# Editing a minibinder against a HEAT-like repeat

How do you cover a greasy patch that has negative charges along its edge? Nonpolar side chains must fit the patch closely, while nearby acids need water or a polar partner. That is the problem posed by this site on a PBS lyase HEAT-like repeat from Crocosphaera watsonii.

Target sequence: MIYLKQTLFTDDLEICKIIIDLLGNQKCETVRNQSSEILEDFLLSNNPISQEPKIKQKMAVAFGELGNQTAISCLKKLSHDSNKSVKLHAVSGLKKNEH

Starting binder, 69 residues: SSEERRRRKEEIIESWAKLAAQIGERVRERYEEEEEDDDDGDGVVSRIRRRVAAVVARIIPIMIEILLS

Here is the predicted structure of the unmutated complex.
Amino acid sequence: MIYLKQTLFTDDLEICKIIIDLLGNQKCETVRNQSSEILEDFLLSNNPISQEPKIKQKMAVAFGELGNQTAISCLKKLSHDSNKSVKLHAVSGLKKNEH
Amino acid sequence: SSEERRRRKEEIIESWAKLAAQIGERVRERYEEEEEDDDDGDGVVSRIRRRVAAVVARIIPIMIEILLS
């Protein structure tokens, strides 16, 4: 899984948005779990694109769709983001997975 | 059972293959729209297409790892 975590994302914002959206829409449980780990590693990486507010907003939506333990942990972190839109999307994702 | 494990591997591989195809499709759709607004021939569009190819190529080792597991 090292290849997924370190190389899947590019320096292009639009391609990253497409990848994030597609990872959030995976159906296979194993791939959904892999997707949440890939997104978590991207969020925590040293890639400055992962810190763009629009990218973090997209990740919050994707984590909300995935809803597993990793996704919820990341949503809690994003709910404290300095950007208001990122915070609101992260809170929405947490509420979507409240059971 | 070994057949059940094989079937699960095939599902995971199919999901990754579908993801690779969807990335290519959505990027082509995105840049087809911008092609009408952007006349910069060899610059941004060529670089973006190379990045898409690189992303898709990074999915191939994942599928191989699953096959061999």

All structures and outcomes here are computed, with binding changes inferred from each variant's predicted interface rather than measured. Each step edits the best binder so far, called the parent.

## Step 1: p.Arg30Ala + p.Glu32Arg

Binder Arg30, on helix 1, forms a salt bridge with target Glu14, while loop residue Glu32 has no stable contact. The predicted verdict is neutral, and the parent stays.

Ala30 only grazes target Ile18, Arg32 finds no partner, and binder Glu65 picks up target Met1. The Glu14 bridge may be dispensable, or its loss may be offset.

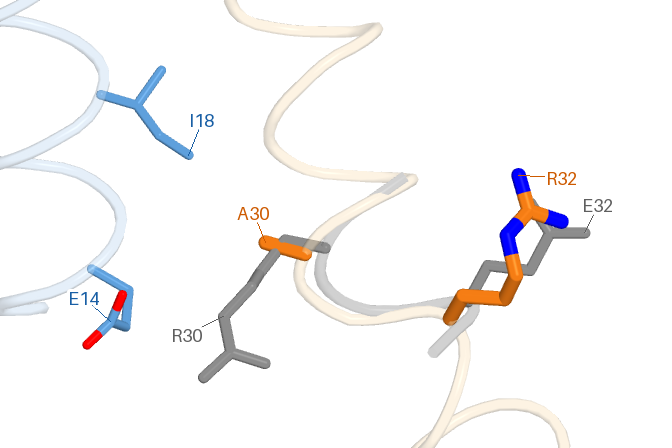
Edits p.Arg30Ala + p.Glu32Arg by target Glu14 and Ile18, with old side chains gray, new ones orange and target residues blue. These views use one predicted model apiece and draw its polar contacts as dashes; the description keeps to bonds found in a majority of the models.

## Step 2: p.Ile48Met + p.Arg51Tyr

On helix 2, Arg51 pairs with target Asp11 and rests against target Ile15. Ile48 makes no lasting contact. When you put these edits in, predicted affinity falls sharply.

Met48 stays out of contact. Tyr51 lies against target Asp12 and Ile15 but cannot form a salt bridge. Putting a neutral ring beside these acids is the likely cost.

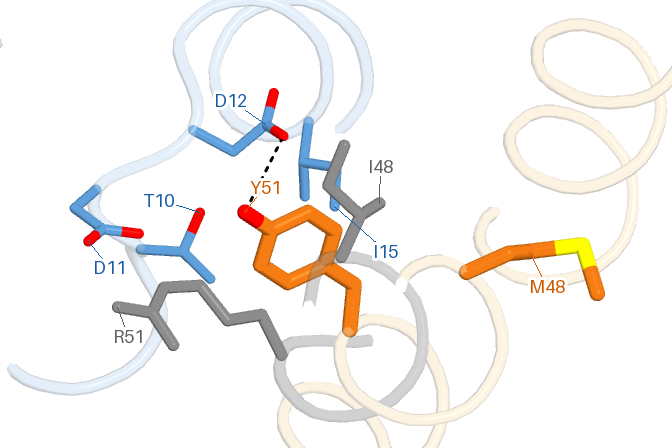
Edits p.Ile48Met + p.Arg51Tyr with target Thr10, Asp11, Asp12 and Ile15.

## Step 3: p.Arg26Ile + p.Val27Phe

In helix 1, Arg26 lies across target Ile18 and Leu22 and bridges to Asp21. Its neighbor Val27 just brushes target Ile15 and Ile18. Set against the parent, the variant's modelled binding is far inferior.

The model cannot place this binder reliably. Losing a charge pair and adding a bulky ring could each contribute.

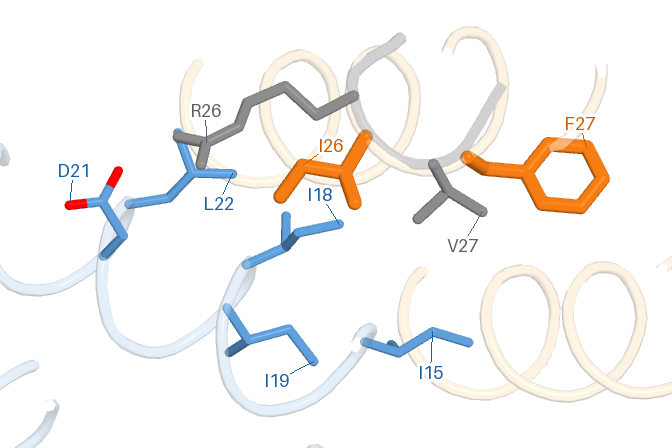
Edits p.Arg26Ile + p.Val27Phe overlaid on the parent's pose, with target Ile15, Ile18, Ile19, Asp21 and Leu22.

## Step 4: p.Gln22Arg + p.Arg30Gln

Binder Gln22 sits against target Leu22 in the nonpolar patch, and Arg30 pairs with target Glu14. These edits are predicted to weaken binding greatly.

No dependable pose emerges. Since step 1 tolerates losing Arg30, suspicion leans toward Arg22, which would bring a charge up to a leucine.

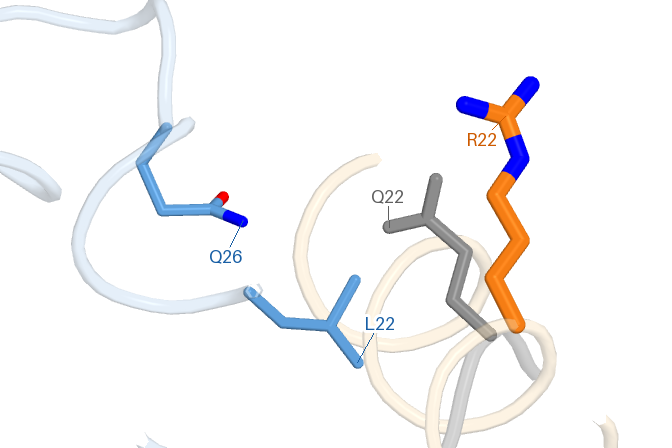
Edit p.Gln22Arg overlaid on the parent's pose, with target Leu22 and Gln26.

## Step 5: p.Ser15His + p.Ile59Leu

Ser15 on helix 1 touches target Val31, and Ile59 on helix 2 skims target Leu8. After these edits, the binder is expected to bind about as before, so neither is kept.

His15 reaches target Cys28 as well as Val31, and Leu59 settles against target Leu8. Other contacts form too, while Arg26 leaves target Leu22. The contacts don't explain why the extra packing brings no gain.

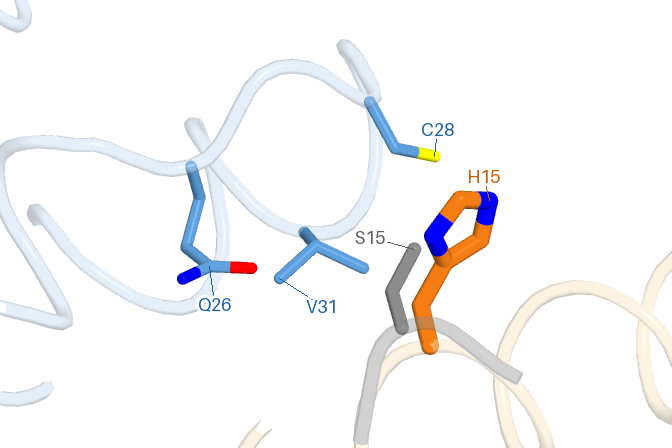
Edit p.Ser15His with target Gln26, Cys28 and Val31.

## Step 6: p.Trp16Thr + p.Arg51Tyr

Trp16, on helix 1, covers target Val31, Gln34 and Ile38 and hydrogen-bonds to Gln34. Arg51 holds target Asp11. Swapped into the parent, the pair severely impairs predicted binding.

The binder's placement becomes uncertain. Threonine is too small to replace an indole's surface, but Tyr51 is already suspect, so the blame can't be divided.

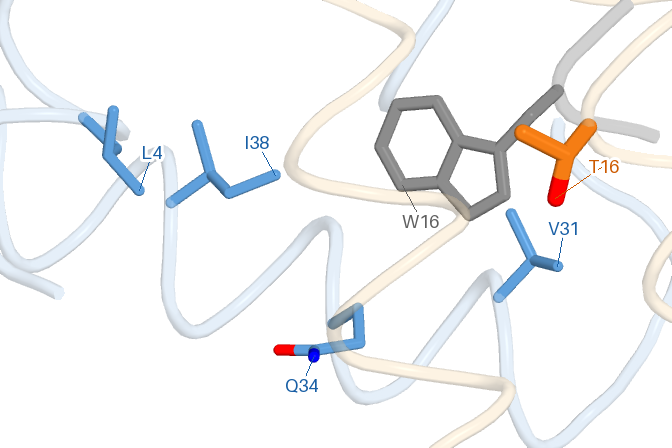
Edit p.Trp16Thr with target Leu4, Val31, Gln34 and Ile38.

## Step 7: p.Trp16Gln + p.Leu19Tyr

Trp16 spans target Val31, Gln34 and Ile38. One helical turn along, binder Leu19 meets target Leu22. The computed verdict is a large loss.

The model settles on no convincing arrangement. Glutamine can hydrogen-bond but lacks tryptophan's broad nonpolar face, and tyrosine may crowd the space that leucine fills.

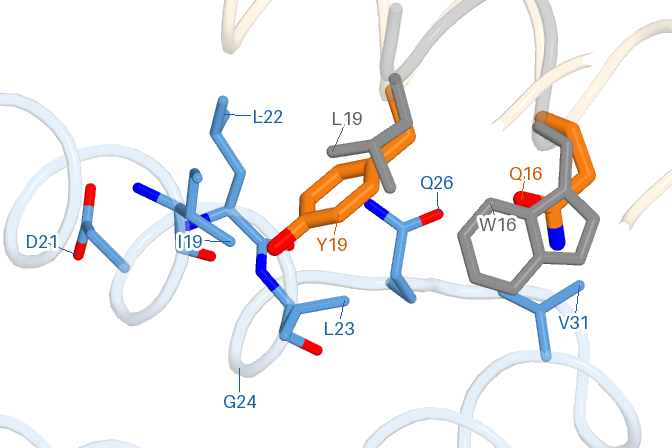
Edits p.Trp16Gln + p.Leu19Tyr overlaid on the parent's pose, with target residues including Leu22, Leu23, Gln26 and Val31.

## Step 8: p.Gln22Tyr + p.Arg51Tyr

Gln22 leans on target Leu22, while Arg51 engages target Asp11 and Ile15. With both changed to tyrosine, predicted affinity drops steeply.

There is no trustworthy pose to inspect. The missing positive charge at 51 could be explanation enough, so this says little about Tyr22.

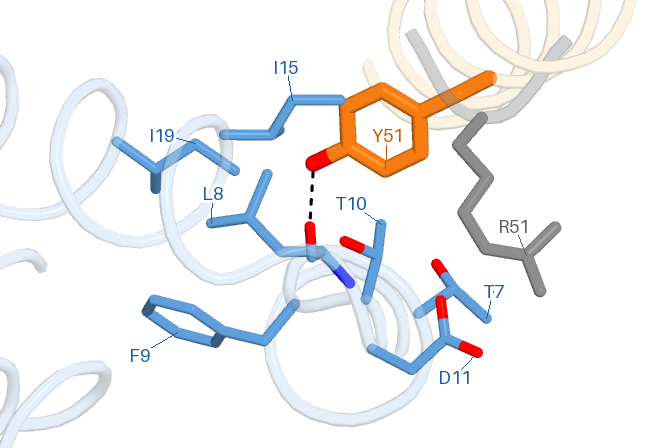
Edit p.Arg51Tyr with target residues including Thr10, Asp11 and Ile15.

## Step 9: p.Arg26Asp + p.Val27Ile

Arg26 contacts target Ile18, Leu22 and Asp21, and Val27 sits at the fringe of target Ile15 and Ile18. Compared with the parent, the variant's computed binding is inferior.

Ile27 now presses on target Ile15, but Asp26 keeps only Ile18, and binder Ile62 loses target Leu4. Replacing a salt bridge with an acid near target Asp21 probably outweighs the added packing.

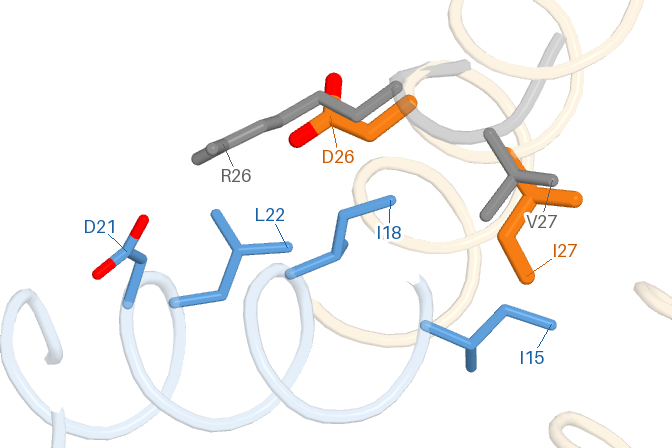
Edits p.Arg26Asp + p.Val27Ile with target Ile15, Ile18, Asp21 and Leu22.

## Step 10: p.Ser15Tyr + p.Val27Tyr

Both are small helix 1 residues: Ser15 touches target Val31, and Val27 lightly meets target Ile15 and Ile18. The edits are predicted to weaken binding considerably.

The binder shifts position. Tyr15 hydrogen-bonds to target Gln26, while Tyr27 lies on target Lys17 and Ile18 and hydrogen-bonds to target Asp21 and Lys58. Meanwhile, binder Gln22, Ile23 and Arg26 each lose a nonpolar contact. The rings seem to gain polar partners by displacing the helix from the patch.

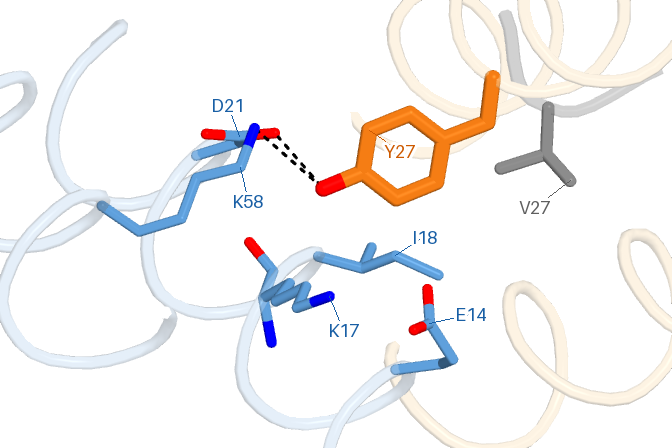
Edit p.Val27Tyr, with the parent overlaid on the new pose, beside target Glu14, Lys17, Ile18, Asp21 and Lys58.

## Step 11: p.Arg51Tyr + p.Val52Trp

Arg51 bridges to target Asp11, and the adjacent Val52 has no persistent contact. After these edits, the binder is expected to bind much more loosely.

Tyr51 touches target Thr10 and Ile15, Trp52 engages nothing consistently, and Arg26 slips off target Leu22. Tyr51 is never tested alone, but heavy predicted losses with four different partners point to it as a shared cause.

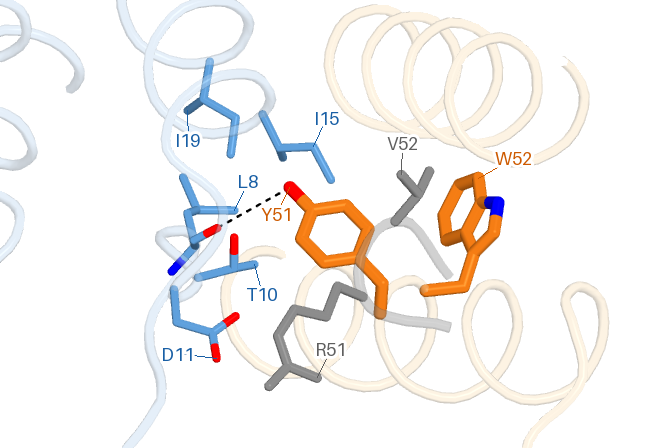
Edits p.Arg51Tyr + p.Val52Trp with target Leu8, Thr10, Asp11, Ile15 and Ile19.

## Step 12: p.Arg30Lys + p.Arg51Lys

These arginines pair with target Glu14 and Asp11, respectively. Swapped into the parent, the lysines boost predicted binding, and this variant becomes the new parent.

Both salt bridges survive, and Lys51 still rests on target Ile15, though Arg26 gives up target Leu22. Lysine keeps the charge on a slimmer side chain, which may fit better, but the contacts show no clear source for the gain.

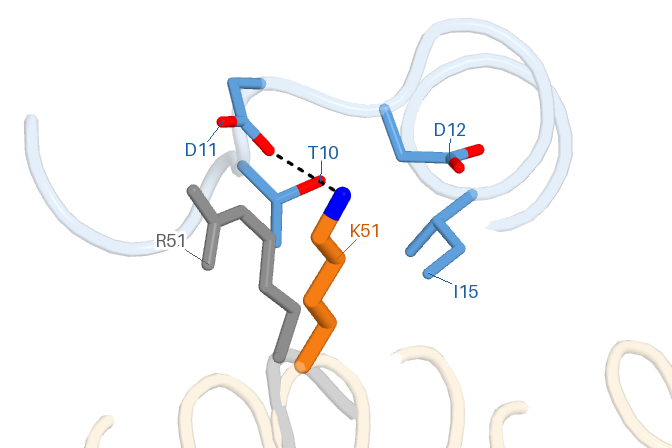
Edit p.Arg51Lys with target Thr10, Asp11, Asp12 and Ile15.

## Step 13: p.Leu19Ala + p.Arg26Pro

Binder Leu19 contacts target Leu22, and Arg26 touches target Ile18 while bridging to Asp21. The modelled verdict is a heavy loss.

The binder's position is left unresolved. Alanine removes nonpolar surface, while proline removes the charge and, lacking a backbone NH, probably disrupts helix 1.

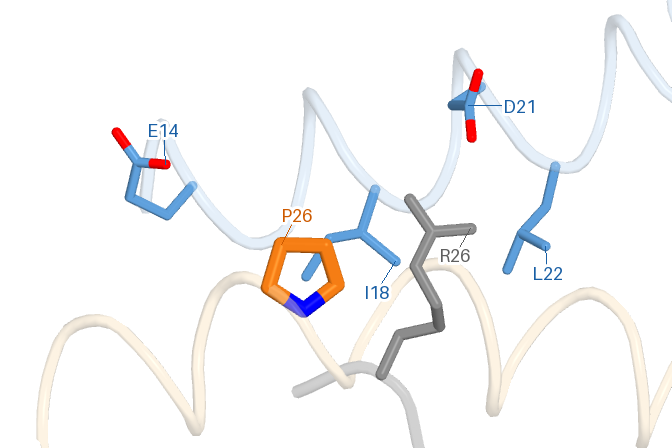
Edit p.Arg26Pro overlaid on the parent's pose, with target Glu14, Ile18, Asp21 and Leu22.

## Step 14: p.Ile12Val + p.Lys51Arg

Ile12, early in helix 1, sits on target Thr30 and Val31, and Lys51 pairs with target Asp11. When you make these edits, predicted affinity falls.

Val12 keeps both contacts, while Arg51 bridges to target Asp12 instead of Asp11. This hints that lysine suits position 51 better, although valine's part can't be separated out.

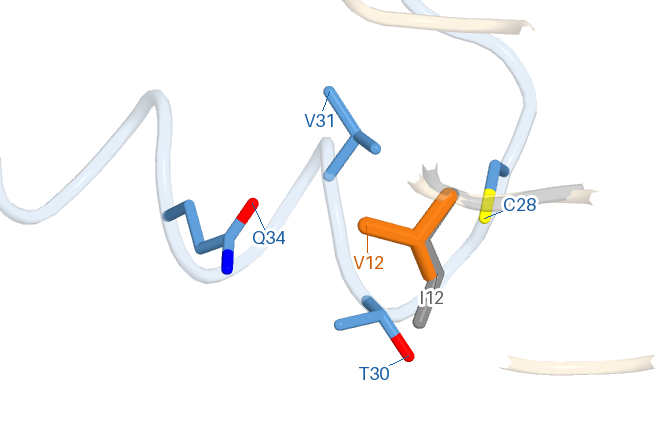
Edit p.Ile12Val with target Cys28, Thr30, Val31 and Gln34.

## Step 15: p.Glu11Leu + p.Ser15Phe

On helix 1, Glu11 touches target Cys28 and Ser15 touches target Val31. Against the parent, this variant's predicted binding is much poorer.

No reliable pose is found. With histidine tolerated earlier, the phenylalanine and tyrosine results suggest that position 15 has little room for larger rings. Leu11 may also contribute.

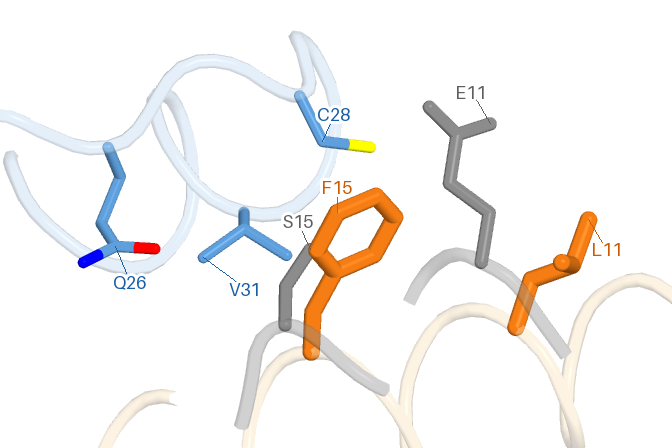
Edits p.Glu11Leu + p.Ser15Phe with target Gln26, Cys28 and Val31.

## Step 16: p.Ile12Ala + p.Arg58Asn

Ile12 contacts target Thr30 and Val31. On helix 2, Arg58 lies along target Thr7 and Leu8 and hydrogen-bonds to the Thr7 backbone. The edits are predicted to strengthen binding, and both are kept.

Ala12 retains only Thr30, and Asn58 preserves the backbone hydrogen bond with a much shorter side chain. Binder Ile62 gains target Leu8, and Leu19 moves from target Leu22 to Gln26. Less bulk may let the helices seat better, though neither edit can be credited alone.

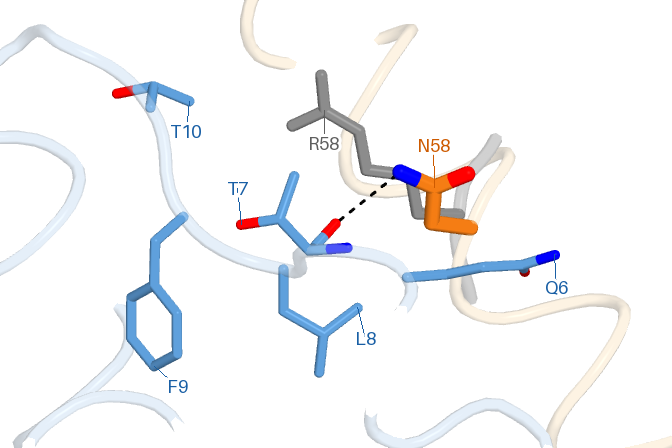
Edit p.Arg58Asn with target Gln6, Thr7, Leu8, Phe9 and Thr10.

## The resulting binder

The best design carries p.Ile12Ala + p.Arg30Lys + p.Arg51Lys + p.Arg58Asn. Its interface is confidently modelled, and its predicted binding is far better than the starting binder's.

Final sequence: SSEERRRRKEEAIESWAKLAAQIGERVREKYEEEEEDDDDGDGVVSRIRRKVAAVVANIIPIMIEILLS

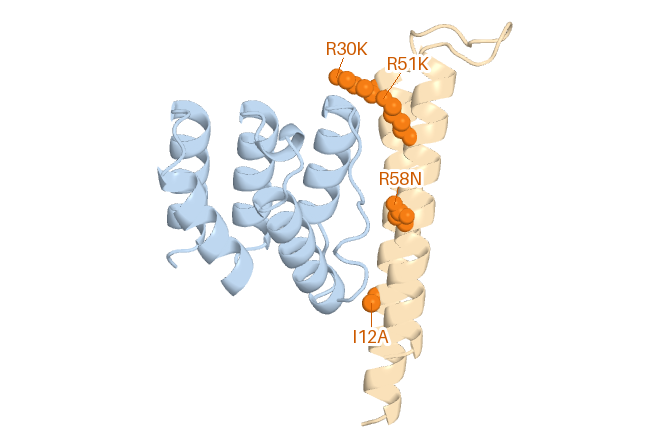
The whole final complex, with the target pale blue, the binder pale orange and side chains that differ from the start as orange spheres.

## What this target wants

The predictions favor a nonpolar center. Binder Trp16 supplies a broad ring over target Leu8, Leu23, Val31 and Ile38, plus a hydrogen bond to Gln34. Aliphatic Ile23, Val27, Val55 and Ile62 cover target Leu8, Ile15, Ile19 and Leu22, with binder Leu19 and Gln22 alongside.

At the acidic edge, they favor positive charges: binder Lys51 for target Asp11 and Arg26 for target Asp21. Binder Lys30 pairs with target Glu14, though that bridge looks less essential. Compact residues work elsewhere, with alanine at binder position 12, serine at 15, and asparagine at 58 to meet the target's Thr7 backbone.

Since every edit came in a pair, the cautions are inferences. The predictions argue against replacing Trp16 or Arg26, putting arginine at 22 or tyrosine at 51, and crowding positions 15, 19 or 27 with large aromatic rings.